The target is a DUF4352 domain-containing protein from Mycolicibacterium.

Target sequence: MSTVRGLVCTVIIGAATTVAVPHAQADVHFVGCAFTVAMPFIYDVNGQQYVGSRVDATNCTTNLGSTPIQFEMEMSVSNQEPDGRWAAHTNHYLETRDVHDGDSFSVTFPNNDQLIPLKPGGYLASATAVSGVPGYLEPQHIAASQFSWGVPSATG

Starting minibinder sequence: MVSESTLRLIKAMPPKRRKEQVRSEAAAYLLARFDELPRDMDELKRQFDEVVEKIAKEVEEVQ

Backbone model:
């Protein structure tokens, strides 16, 4: 029997590649990117430490040429409260971007002025991303959910 | 834990994308149950891996 000491977890949940999947038609319009969520990281602002994360959208592909693509994401950094509950700090991202094959972009969060001060305990970063093609009757979008987590005492 | 129609869509994907989508579905499953997430990081990893395996089996078994 052992007590789990230093709940240091540097496990990075792997990348999610999102692909539009045709329903019943071979001629579908699609757009998609591989979405990953960075392990929670620490950064400094004016001598104070905060926790954040980043969604990376990589290797975007489309069969629509240079068509504006709408991206919507619900993104959270969650810390553990003293009672062991996860407390989520949720942010939203909504932007239409010009996307070409092979493009990449990133969204750092929190993306508002509600920064998350560093506290002892574990952190979980998560995101659910949806992309769509404005103006099509059957938008081809890929939903992807991803999370990764870490423990701030990562000297273990 | 994943609808049959979604399982069929996943099964139709190329193998690399199928694996990645299974992991995405597992993440969605756990995040939908956010209030039930374990406090222990090793247990969270174990539960995630378990859900991934279960969804992968469901994908293989769908018609």
């Amino acid at each position: 029997m052992s007590t789990v000491r230093g709940l240091v977890c540097t496990v990075i949940i792997g990348a999610a590649t999102t692909v539009a999947v045709p329903h019943a038609q071979a001629d579908v319009h699609f757009v998609g990117c591989a979405f990953t969520v960075a392990m929670p990281f620490i950064y400094d602002v004016n001598g104070q430490q905060y926790v954040g994360s980043r969604v990376d959208a990589t290797n975007c592909t489309t069969n629509l040429g240079s068509t504006p693509i709408q991206f919507e994401m619900e993104m959270s950094v969650s810390n553990q409260e003293p009672d062991g509950r996860w407390a989520a700090h949720t942010n939203h991202y909504l932007e239409t971007r010009d996307v070409h094959d092979g493009d990449s972009f990133s969204v750092t969060f929190p993306n508002n002025d509600q920064l998350i001060p560093l506290k002892p305990g574990g952190y979980l970063a998560s995101a659910t991303a949806v992309s769509g093609v404005p103006g099509y009757l059957e938008p081809q979008h890929i939903a992807a959910s991803q999370f990764s987590w870490g423990v701030p005492s990562a000297t273990g | 834990m994943v609808s049959e129609s979604t399982l069929r869509l996943i099964k139709a994907m190329p193998p690399k994308r199928r694996k990645e989508q299974v992991r995405s579905e597992a993440a969605a499953y756990l995040l939908a149950r956010f209030d039930e997430l374990p406090r222990d990081m090793d247990e969270l990893k174990r539960q995630f891996d378990e859900v991934v395996e279960k969804i992968a089996k469901e994908v293989e078994e769908v018609q």

All structures and binding outcomes described here are computed predictions, not measurements.

The first design combines E20→V and A28→I in the binder's second helix, and is expected to reduce affinity relative to the starting baseline. E20 has no stable contact with the target, and A28 only grazes target S145. The mutant cannot be placed with confidence, so its contacts offer no explanation. Both new residues branch at the beta carbon, which may suit a helix less well.

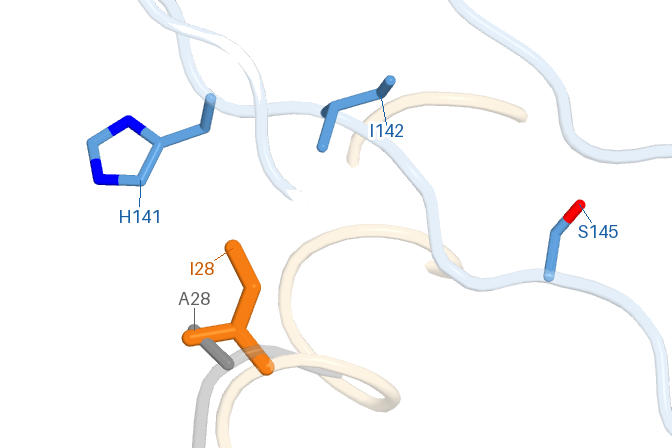
A28→I near target H141, I142 and S145, with the old side chain in gray, the new one in orange and target residues in blue. Each close-up shows one of several predicted models, with close polar atoms joined by dashes; the text counts only contacts that most of the models share.

With Q21→N and A27→Y, also in the second helix, predicted binding is greatly reduced. Q21 makes only glancing contact with target T18 and A143, whereas A27 lies against the target strand at S145, Q146 and F147. No reliable binding mode emerges. A tyrosine ring may not fit where a methyl group sits so close to the strand, although the two mutations are not separated.

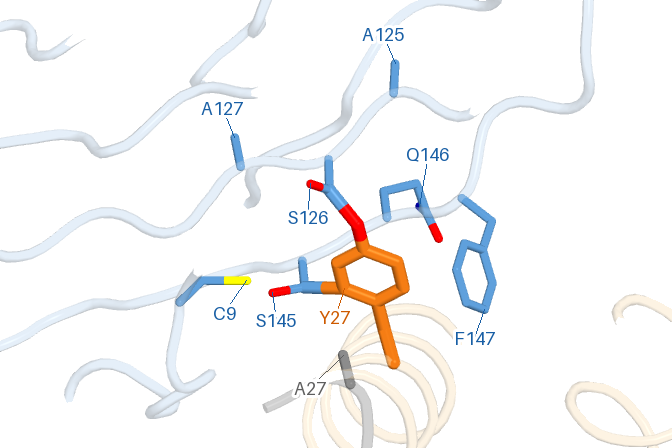
A27→Y beside target S126, S145, Q146 and F147.

Two binder loop mutations, M13→W and R39→W, are together expected to reduce affinity sharply. In the baseline, M13 brushes target V19, while R39 rests against target G84 and hydrogen-bonds to Q80 through its backbone. The mutant's placement is uncertain. Tryptophan could in principle make the same backbone bond, so the difficulty may lie in accommodating a bulky ring at either site.

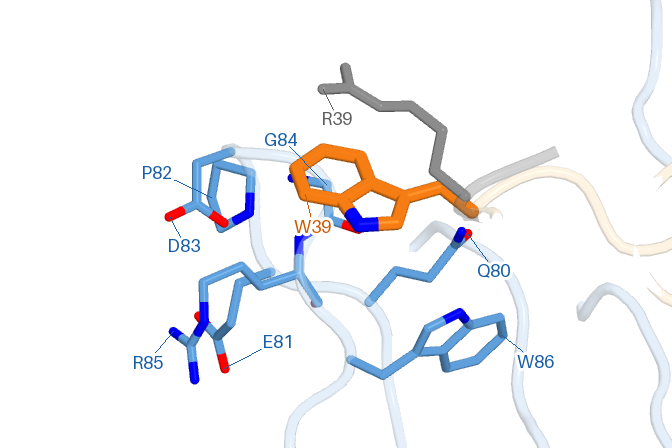
R39→W, with the variant laid onto the earlier design's pose, near target Q80, G84, R85 and W86.

Pairing E20→I with F34→L leaves predicted binding much reduced. Binder F34, in the loop after the second helix, lies over target S78, W86 and A88, while E20 has no lasting contact to lose. The new design has no dependable pose. Leucine is still hydrophobic but lacks the flat ring, and may cover this patch of strands less well.

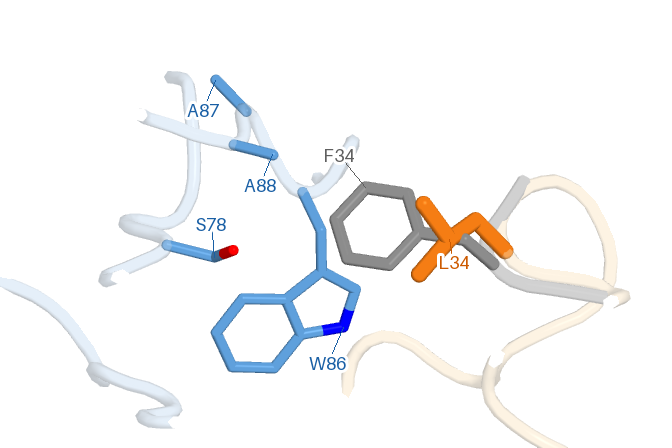
F34→L, with the variant laid onto the earlier design's pose, near target S78, W86 and A88.

For F34→M with M41→P, predicted binding is strongly reduced. Binder M41, early in the third helix, nestles among target W86, G122, W149 and V151, so this design alters residues that both touch W86. No trustworthy complex results. Proline cannot reach as far as methionine and restricts the backbone, which could compound the loss of the ring at position 34.

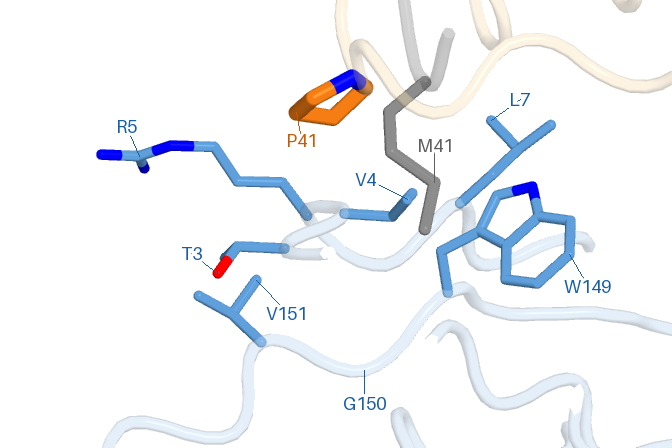
M41→P with target W149, G150 and V151 and residues near the target's N-terminus.

The combination of E20→R and R39→A is expected to enhance affinity greatly, and this design becomes the baseline. Where E20 had no stable partner, R20 reaches target A34. Binder A39 keeps both the backbone hydrogen bond to target Q80 and the contact with G84, so neither needs the arginine side chain. The binder also shifts, bringing its Q21 against target I142. The longer reach at position 20, reduced bulk at position 39 and the new placement may all contribute.

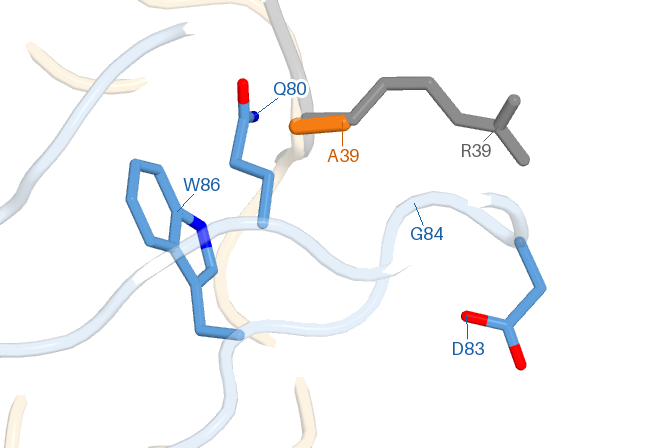
R39→A beside target Q80, G84 and W86.

On this baseline, E25→F in the second helix and L44→A in the third are expected to reduce affinity substantially. Binder E25 forms a salt bridge with target R5, and binder L44 leans on target W149. The mutant is not confidently positioned. Phenylalanine cannot supply the negative charge and alanine offers little surface to the tryptophan, so either loss could matter.

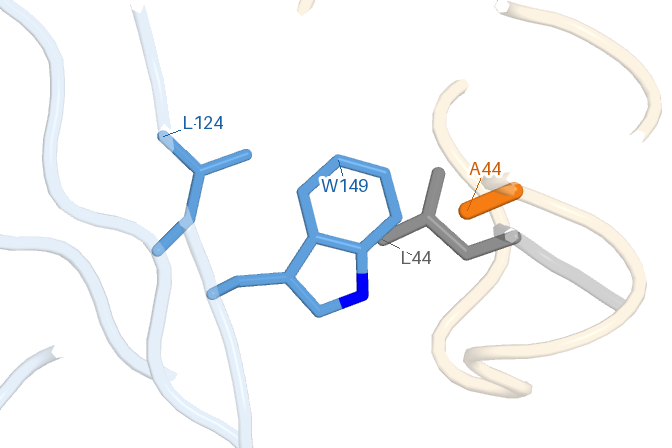
L44→A near target L124 and W149.

Predicted binding is also far weaker with R23→K and L44→T. Binder R23, in the second helix, only skims target S145, and lysine preserves its charge. Threonine puts a shorter, partly polar side chain where leucine meets target W149. No reliable pose is available, but this and the alanine design are both consistent with position 44 needing a sizeable hydrophobic residue.

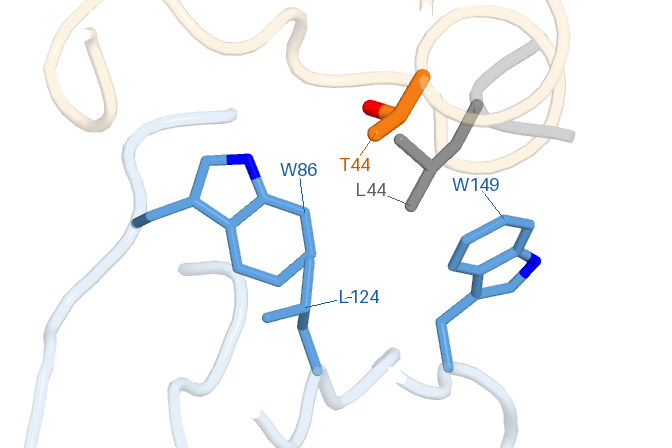
L44→T among target W86, L124 and W149.

Introducing Q21→A and F34→R produces a large reduction in predicted binding. In the baseline, binder Q21 touches target I142 and hydrogen-bonds to the backbone of A143; alanine keeps neither interaction. R34 forms a hydrogen bond to target S78 but gives up the phenylalanine's packing against S78, W86 and A88, and the binder moves. The new polar contact appears to be poor compensation for the combined losses.

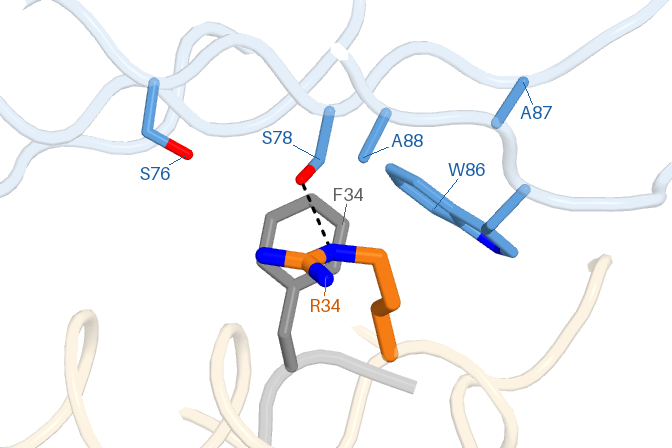
F34→R near target S78, W86 and A88.

With S3→T and L44→I, predicted binding is improved, and both mutations are carried into the baseline. Position 3, near the binder's N-terminus, has no persistent target contact before or after. L44 touched target W149, whereas I44 also reaches W86 and F147, although binder L37 loses its packing against W86. Isoleucine is the same size as leucine, so a better fit of its branching among these aromatic rings is the likely explanation, though it is not tested alone.

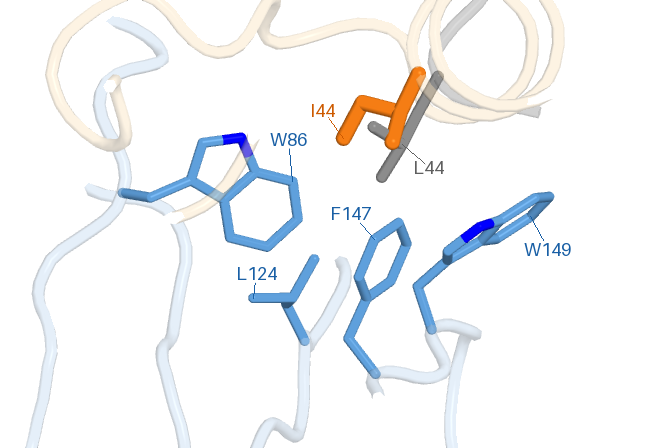
L44→I among target W86, L124, F147 and W149.

Next come F34→M and M41→L, which are expected to reduce affinity considerably. Binder M34 still touches target W86 but no longer covers S78 or A88. M41 in this baseline contacts target W86, G122, W149 and G150, and leucine keeps all but G122. Binder I44 also loses target F147. Both replacements are hydrophobic, which suggests that shape and reach matter here as well as nonpolar character.

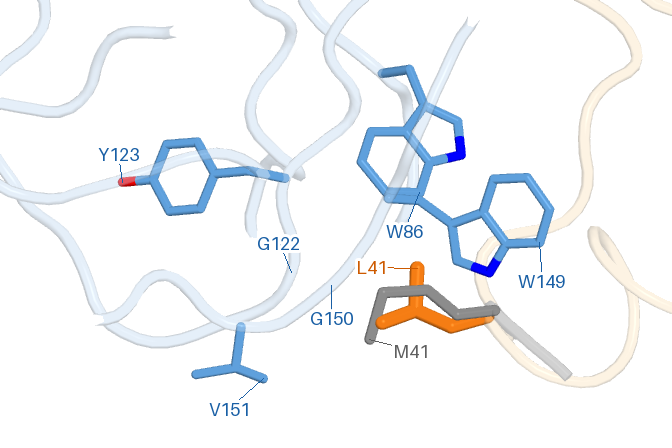
M41→L near target W86, G122, W149 and G150.

A design carrying Q21→M and L31→H shows greatly reduced predicted binding. Binder M21 holds neither target I142 nor the backbone of A143. L31, in the second helix, lies against target S126 and F147; histidine stays on S126 and hydrogen-bonds to it, but leaves F147. As the binder shifts, its L9 loses target I142 and its A27 loses F147. A polar ring at position 31 may be a poor partner for that phenylalanine.

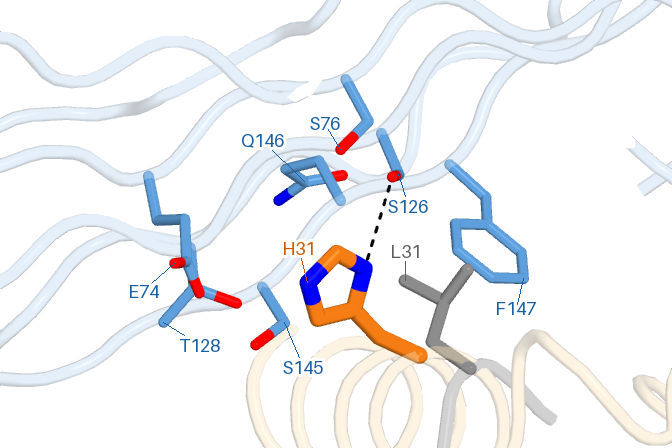
L31→H near target S126, S145 and F147.

D35→T and L37→I, in the loop between the binder's second and third helices, are expected to reduce affinity by a wide margin. D35 only brushes target R85, and L37 now only brushes target W86. These light contacts do not explain the result, and the mutant has no dependable placement. The beta-branched replacements might distort the loop that presents binder F34, P38 and A39.

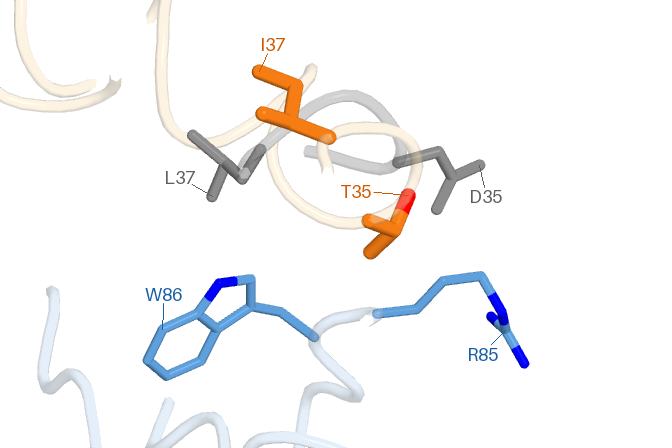
L37→I and D35→T beside target R85 and W86.

In the same loop, F34→W with A39→K leaves predicted binding far below the baseline. Both mutations add bulk, one where F34 covers target S78, W86 and A88, the other where A39 meets target Q80 and G84. The resulting pose is unreliable. Tryptophan may be too large for the patch, and lysine restores a long, positive side chain near target R85, but their effects cannot be told apart.

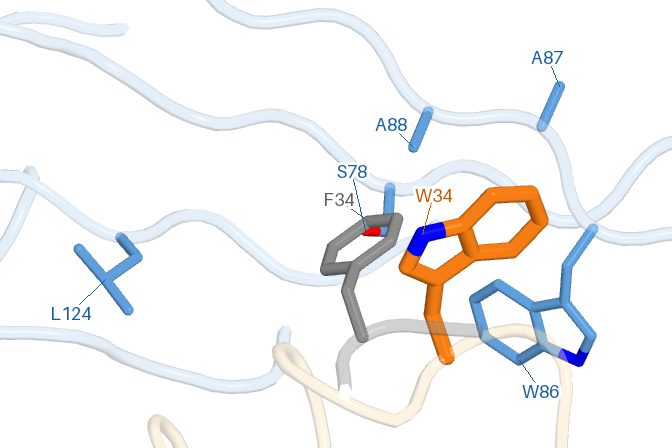
F34→W near target S78, W86, A88 and L124.

When Q21→M is paired with A28→Q, predicted binding is reduced. Binder M21 stays against target I142 this time, but its side chain cannot make glutamine's hydrogen bond to the A143 backbone. Q28 merely grazes target A143 and S145, adding little over alanine. The binder shifts and its L9 leaves I142. The drop is smaller than with Q21→M and L31→H, suggesting that the histidine is the more costly partner.

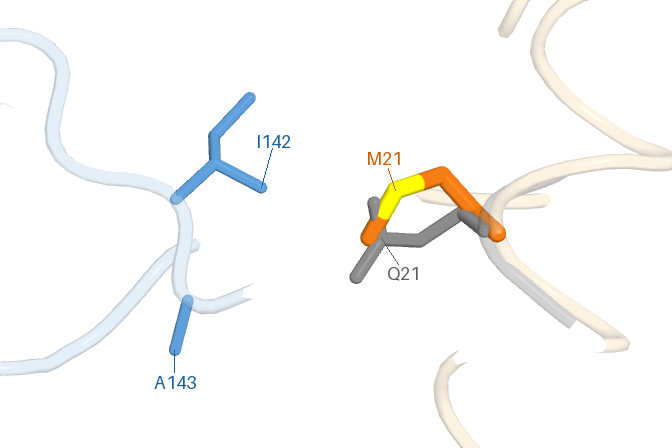
Q21→M beside target I142 and A143.

S24→N together with A39→L is expected to reduce affinity steeply. Binder S24, in the second helix, hydrogen-bonds to the backbone of target S145; asparagine instead bonds to Q146 and touches A144. Binder L39 retains the backbone bond to target Q80 and the G84 contact, and adds packing against Q80, while binder M41 loses target G150. The added contacts bring no net benefit, perhaps because serine's bond to the strand backbone positions the helix better.

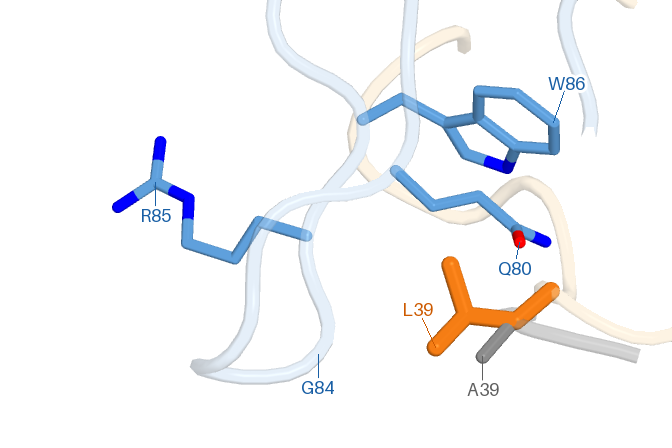
A39→L near target Q80, G84, R85 and W86.

With T3→H and M41→H, predicted binding is heavily reduced. Binder position 3 remains without a stable target contact. H41 keeps target W86, W149 and G150 but misses G122, just as leucine did. Position 41 is therefore the likelier cause: a rigid, polar ring may fit beside the tryptophans less well than a flexible methionine.

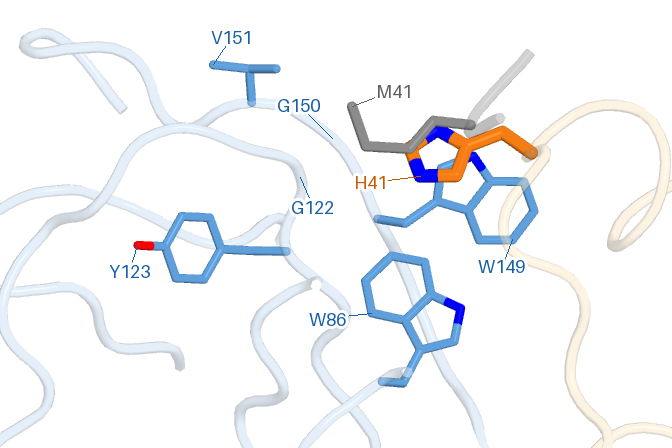
M41→H near target W86, G122, W149 and G150.

The best design overall carries S3→T, E20→R, R39→A and L44→I. Its predicted binding is greatly improved over the start, and its interface is modelled with confidence.

Final sequence: MVTESTLRLIKAMPPKRRKRQVRSEAAAYLLARFDELPADMDEIKRQFDEVVEKIAKEVEEVQ

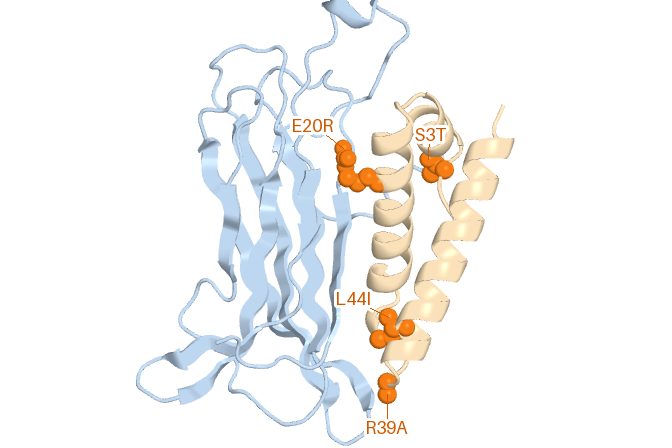
The whole final complex, with the target in pale blue, the binder in pale orange and side chains that differ from the start as orange spheres.

For this target, the predictions favor well-fitted hydrophobic side chains against the aromatic strand residues W86, F147 and W149. On the binder, that means phenylalanine at 34 over target S78, W86 and A88, methionine at 41 reaching target G122, and isoleucine at 44 among the aromatic rings. Binder A27, L30, L31 and F48 cover target F147, and binder K45 lies against W149.

Around this core, the predictions favor keeping the hydrogen bonds from binder Q21 and S24 to the backbone of target A143 and S145, and from the backbone of binder P38 and A39 to target W86 and Q80. Binder L9 and Q21 meet target I142, and arginine at 20 with alanine at 39 gives the largest predicted gain.

They disfavor bulk at binder positions 27 and 39, small or polar residues at 44, replacements for F34 or M41, and trading hydrophobic packing at 31 or 34 for a hydrogen bond. Because every mutation is tested in a pair, these preferences for individual positions remain inferences.